The target is an Hpt domain-containing protein from Roseobacteraceae.

Target sequence: MINWDRVTELREEIGPEDFAEVVEIFLEEVEQVTSRLETAPSMASLGADLHFLKGGALNLGFNAFSTLCQAGETSCAEGTPESVDIARILQAYAESKAEFQAQLNA

Starting binder sequence: HMTPKEQKRYKELSKIVYKRLDEIVNNGGKDLSGVVEKIAKGASKMALEIMFKYLVKLFMKDSDKTKKKNIVKYIRIVLKALRKL

In silico complex, binder last:
């Protein structure tokens, strides 16, 4: 689910005229990481990857995605990276992106 | 697609750009938009693309509100320069 107040705040921070282009790059950076997690996850970097995704998710207001990234980061910090539900994290991103883009096109 | 030669140049340029932007962003909270403007005017398209992506990454991971405000200004400068190319 998305924090639309944060999306509005980000849009004002960036400027309405630049928002779409900055968000496009933002999503590309996120997707470089999510794509790696989908195809070739590394337990050595999983914690750092989830930390990055959490920060990106919070900035975009992707609250559901951010919560799952935080839980996974915590699992990695506790020494149980194998317990991270990567598939669920990727599903949450896909759902958040779809909702985000549907609202932007409205 | 970049060729292997272009990939090597991109990697080398990225190291220079990353170092320079880290110095600019971590300058005690000072707004160095003027420095960013000068760099962007002389920068290649490849350098501007690297600058844009790295500044977005820094914005995503930094929690300091003053730095984030400055980073947004730098992103807008670089994006305007890219639009002219």
């Amino acid at each position: 689910m998305i924090n639309w107040d944060r999306v509005t705040e980000l849009r004002e921070e960036i400027g309405p005229e630049d928002f779409a282009e900055v968000v496009e790059i933002f999503l590309e950076e996120v997707e470089q990481v999510t794509s790696r997690l989908e195809t070739a996850p590394s337990m050595a970097s999983l914690g750092a990857d989830l930390h990055f995704l959490k920060g990106g998710a919070l900035n975009l207001g992707f609250n559901a995605f951010s919560t799952l990234c935080q839980a996974g980061e915590t699992s990695c910090a506790e020494g149980t990276p194998e317990s991270v539900d990567i598939a669920r994290i990727l599903q949450a991103y896909a759902e958040s992106k779809a909702e985000f883009q549907a609202q932007l096109n409205a | 697609h970049m060729t292997p030669k272009e990939q090597k140049r991109y990697k080398e340029l990225s190291k220079i750009v990353y170092k320079r932007l880290d110095e600019i962003v971590n300058n005690g909270g000072k707004d160095l938009s003027g420095v960013v403007e000068k760099i962007a005017k002389g920068a290649s398209k490849m350098a501007l693309e690297i600058m844009f992506k790295y500044l977005v990454k820094l914005f995503m991971k930094d929690s300091d509100k003053t730095k984030k405000k400055n980073i947004v200004k730098y992103i807008r400068i670089v994006l305007k320069a890219l639009r002219k190319l």

All structures, and all judgements of whether a mutation strengthens, weakens or preserves binding, are computed rather than measured.

## Step 1: R83->L

In the starting binder, which is the first working design, R83 on helix 4 forms salt bridges with target D18 and E21. Following R83->L, predicted affinity decreases relative to that design. The variant has no reliable modelled pose, but leucine is uncharged, so loss of the salt bridges is the likely cause. R83 stays.

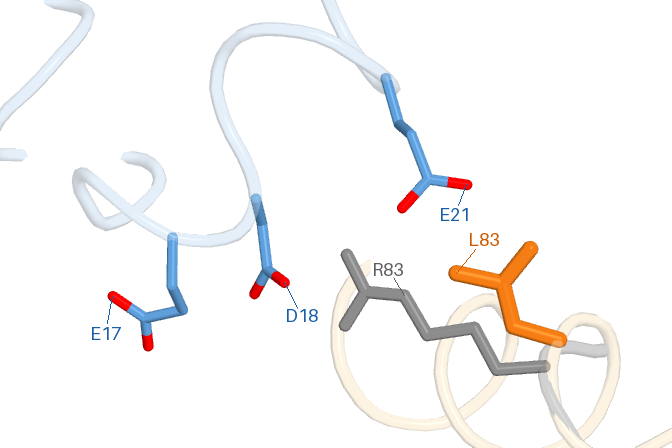
R83->L is laid onto the earlier design's pose, with the old side chain in gray, the new one in orange, and target E17, D18 and E21 in blue. Throughout, dashed lines are the polar contacts of just the one model drawn; some don't hold up in repeat predictions, and the text doesn't count them.

## Step 2: V56->I

Binder V56, on helix 3, rests against target I25 and F26. The V56->I variant is predicted to bind about as well as the working design. Its contacts are uncertain, though isoleucine preserves the branched, hydrophobic character of valine and may serve the same purpose. With no computed gain, V56 is retained.

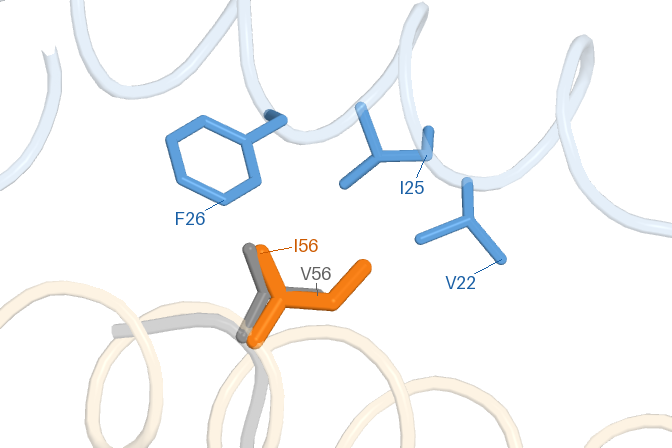
V56->I is shown beside target V22, I25 and F26.

## Step 3: R83->P

R83->P puts proline in place of the binder arginine that pairs with target D18 and E21. In the prediction, this seems to hurt binding, and the working design is unchanged. No dependable pose emerges. Proline cannot pair with either carboxylate and may also disturb the end of helix 4.

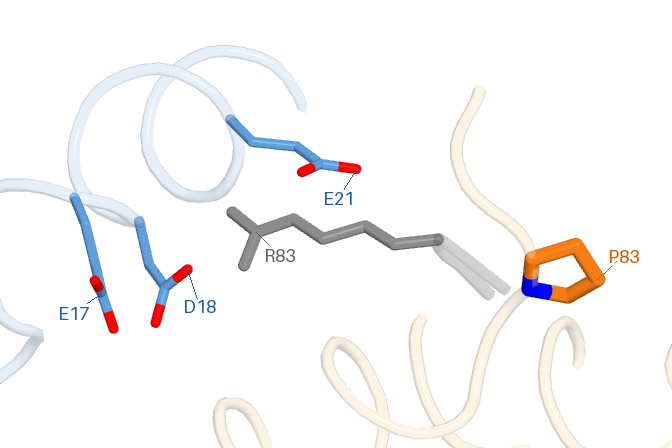
R83->P is shown near target E17, D18 and E21.

## Step 4: K68->R

Binder K68, on helix 4, hydrogen bonds to target N59 and lies near the like charge of target R6. Computed affinity increases after K68->R, and the variant becomes the working design.

Arginine keeps both relationships and adds a salt bridge to target E13. Its broad guanidinium group can engage several partners at once, which plausibly explains the gain. Helix 3 contacts also shift: binder K53 meets target I25, binder V56 meets target V22, and binder F59 gains target E13 while losing N59.

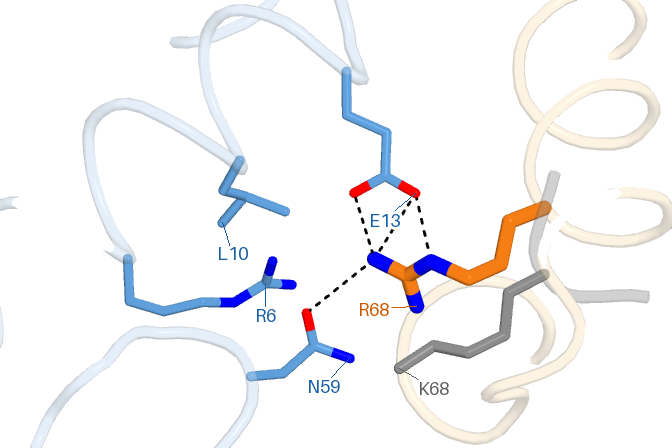
K68->R is shown among target R6, L10, E13 and N59.

## Step 5: R68->Y

The new binder R68 links target E13 and N59. The R68->Y variant is predicted to bind less avidly than the working design, so R68 is carried forward. The placement of tyrosine is unresolved. It can form hydrogen bonds, but its neutral ring offers E13 no salt bridge, which may account for the loss.

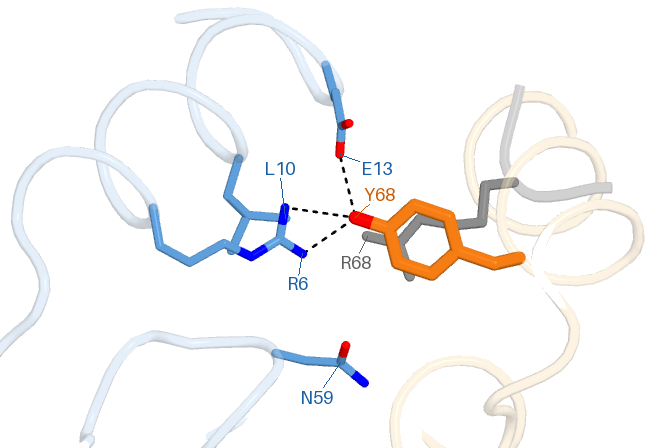
R68->Y is shown with target R6, L10, E13 and N59.

## Step 6: K53->D

Binder K53, on helix 3, lies against target I25. K53->D seems to hurt modelled binding and is set aside. Without a trustworthy pose, the reason must be inferred: aspartate lacks the long aliphatic stem of lysine, and it brings negative charge toward an acidic face of the target.

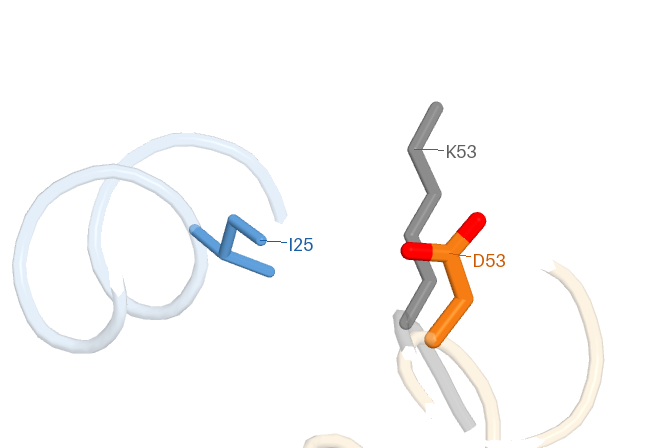
K53->D is shown next to target I25.

## Step 7: R76->Y

On helix 4, binder R76 donates a hydrogen bond to the backbone of target I14 and forms a salt bridge with target D18. With R76->Y, predicted affinity falls far below that of the working design, which keeps R76. The variant cannot be placed with confidence. A rigid, neutral ring is probably a poor substitute for a flexible cation at the end of this target helix.

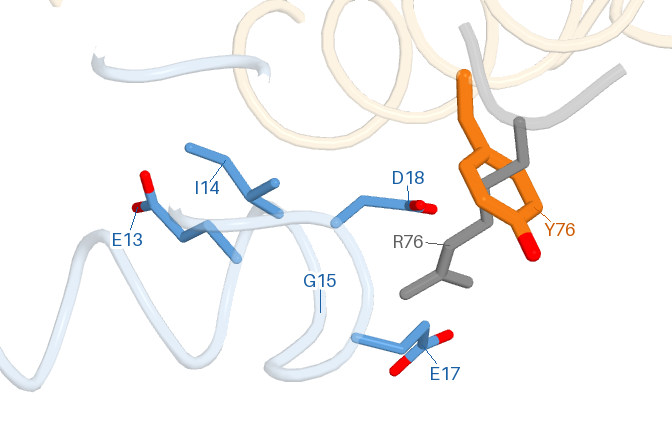
R76->Y is shown with target E13, I14, G15, E17 and D18.

## Step 8: R83->S

R83->S exchanges the binder's partner for target D18 and E21 for a small polar residue. This variant is expected to bind far less avidly than the working design and is dropped. Its pose is uncertain. All three replacements at position 83 remove the positive charge, suggesting a shared cause, but the contacts do not explain why serine fares worst.

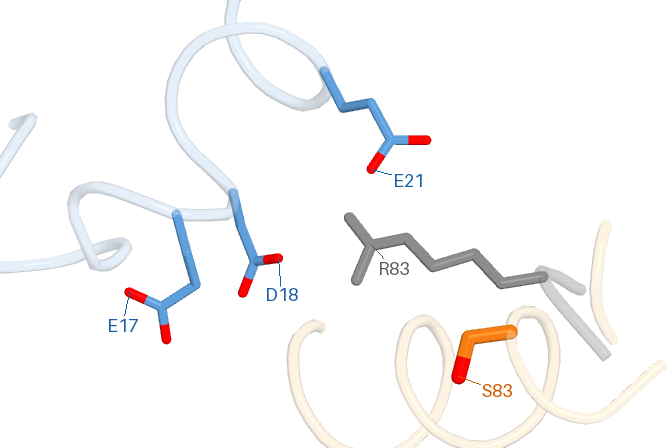
R83->S is shown beside target E17, D18 and E21.

## Step 9: R76->L

Binder R76 still engages target D18 and the backbone of target I14. R76->L seems to weaken predicted binding, so arginine remains. No firm geometry is available, but a leucine side chain can make neither polar interaction. Together with the tyrosine result, this suggests that hydrophobic bulk cannot replace a charged hydrogen bond donor here.

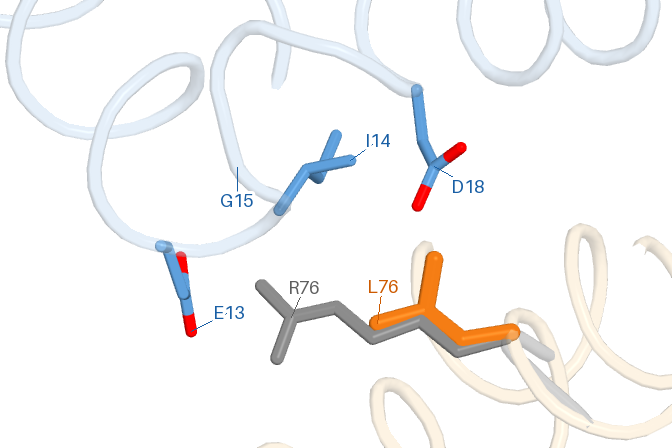
R76->L is laid onto the earlier design's pose near target E13, I14, G15 and D18.

## Step 10: F59->D

The ring of binder F59, on helix 3, sits against target L10, E13 and I14. Following F59->D, computed affinity drops sharply, and the working design keeps F59. The new contacts are unknown. Aspartate probably carries two costs, giving up hydrophobic contact with target L10 and I14 while placing a negative charge near target E13.

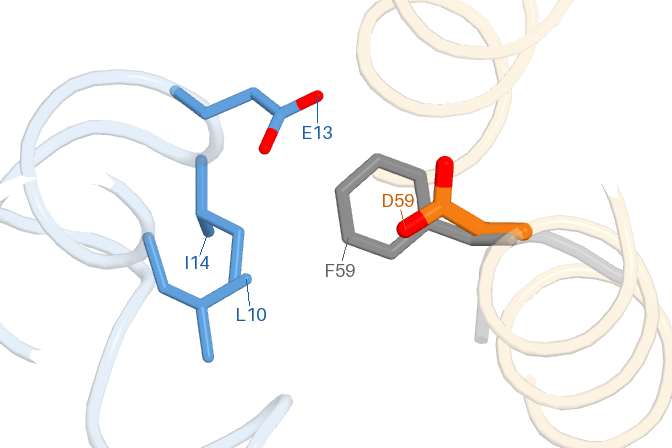
F59->D is laid onto the earlier design's pose beside target L10, E13 and I14.

## Step 11: K53->Y

K53->Y introduces an aromatic ring where the binder's lysine touches target I25. The variant is predicted to bind less avidly than the working design, and K53 stays. The model gives no secure pose. Since both aspartate and tyrosine lose ground, the position may prefer a flexible stem with a positive tip.

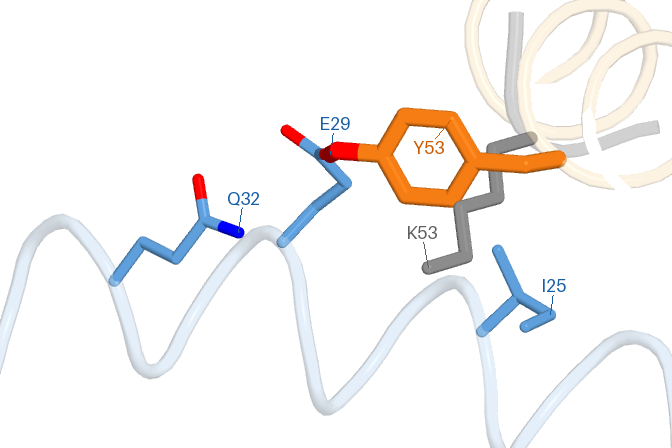
K53->Y is shown with target I25, E29 and Q32.

## Step 12: K57->H

Binder K57, on helix 3, only grazes target E29. In the prediction, K57->H seems to help binding greatly, and it joins K68->R in the working design.

Histidine both hydrogen bonds to target E29 and lies against it. The compact ring probably presents its polar group at a suitable distance, with less flexibility to surrender on binding than lysine has.

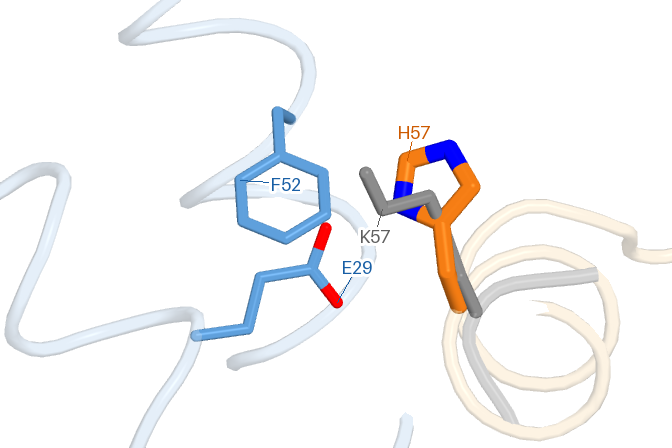
K57->H is shown beside target E29 and F52.

## Step 13: H57->R

H57->R puts a long cation in place of the binder ring that hydrogen bonds to target E29. Predicted affinity decreases relative to the working design, so H57 is kept.

Arginine forms a salt bridge with target E29 and contacts target F52, while binder M60 gains contact with target F52 and loses target N59. Both lysine and arginine rank below histidine, which suggests that fit matters more than charge at this position.

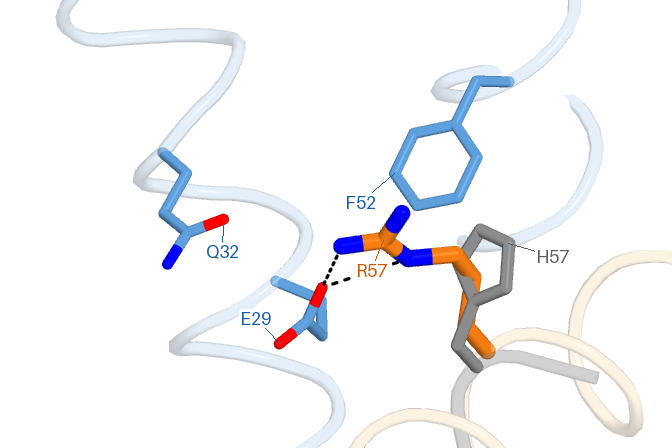
H57->R is shown with target E29, Q32 and F52.

## Step 14: I75->F

Binder I75, on helix 4, makes only marginal contact with target V22. The I75->F variant is expected to bind much less avidly than the working design and is not adopted.

Phenylalanine rests against target V22, and binder R76 gains salt bridges to target E17 and D18. These added contacts do not explain the loss. One possibility is that the larger ring strains the packing between the binder's helices.

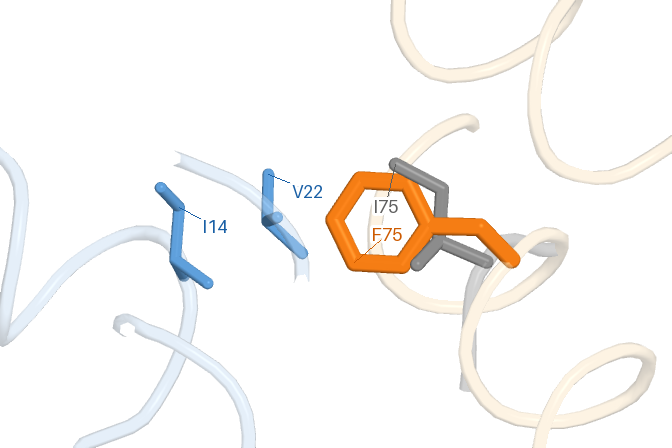
I75->F is shown near target I14 and V22.

## Step 15: R76->K

In the current working design, binder R76 hydrogen bonds to the backbone of target I14 but lacks its earlier salt bridge. R76->K seems not to matter for predicted binding, and R76 is retained.

Lysine preserves the hydrogen bond and pairs with target D18. Set beside tyrosine and leucine, it suggests that this site needs a flexible, positively charged donor, which either basic residue can supply.

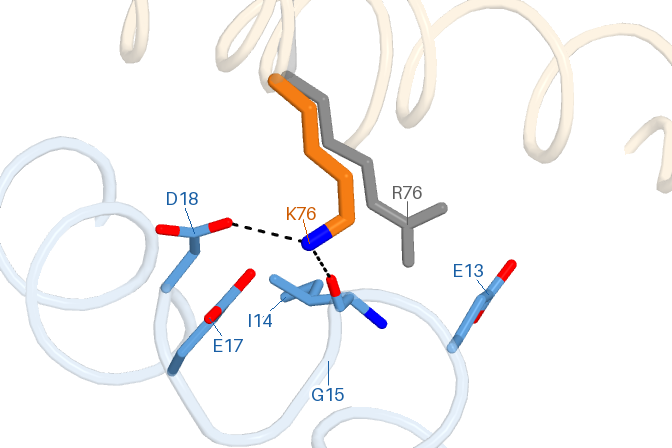
R76->K is shown among target E13, I14, G15, E17 and D18.

## Step 16: K61->Q

Binder K61, on helix 3, has no persistent contact with the target. Following K61->Q, computed affinity increases over the working design, and the mutation is kept.

Glutamine hydrogen bonds to the backbone of target F52 and settles against that residue, while binder M60 gains contact with target L10. A neutral amide is easier to withdraw from water than a charged amine, which may favor this close approach.

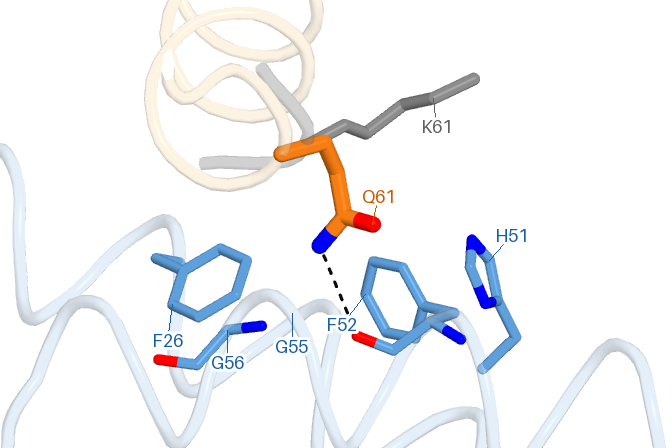
K61->Q is shown with target F26, H51, F52, G55 and G56.

## What the target wants from a binder

The best design overall carries K57->H + K61->Q + K68->R. It is predicted to bind far better than the start, and its interface is modelled with confidence.

Final binder sequence: HMTPKEQKRYKELSKIVYKRLDEIVNNGGKDLSGVVEKIAKGASKMALEIMFKYLVHLFMQDSDKTKRKNIVKYIRIVLKALRKL

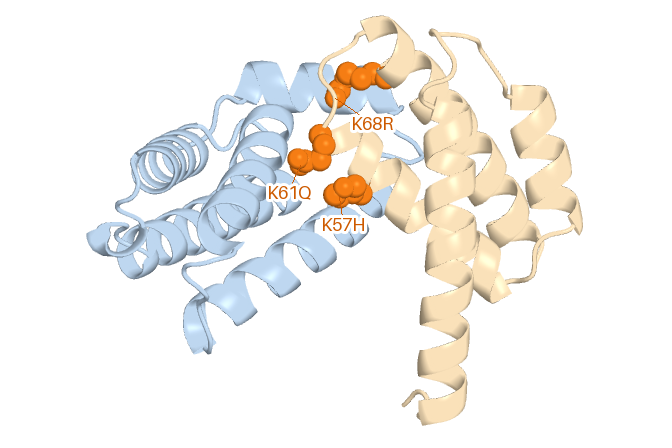
The whole final complex is shown with the target in pale blue, the binder in pale orange, and the side chains that differ from the start as orange spheres.

The predictions favor a hydrophobic center on binder helix 3, where F52, V56, F59 and M60 together cover target L10, I14, V22, I25, F26 and L60. Binder position 56 accepts valine or isoleucine, and position 59 strongly prefers phenylalanine to aspartate. The roles of binder F52 and M60, like those of V72 and L79 on helix 4, rest on modelled contacts alone.

Beside this center, the favored binder residues are lysine at 53 against target I25, histidine at 57 to hydrogen bond with target E29, and glutamine at 61 to reach the backbone of target F52. On helix 4, the predictions favor long, positive side chains: arginine at 68 for target E13 and N59, arginine or lysine at 76 for the target I14 backbone, and arginine at 83 for target D18 and E21.

The same predictions argue against neutral replacements for those three basic residues, aspartate at binder positions 53 or 59, tyrosine at 53, a long cation at 57, and phenylalanine at 75. As the last two show, a new salt bridge or an added contact does not by itself ensure higher predicted affinity.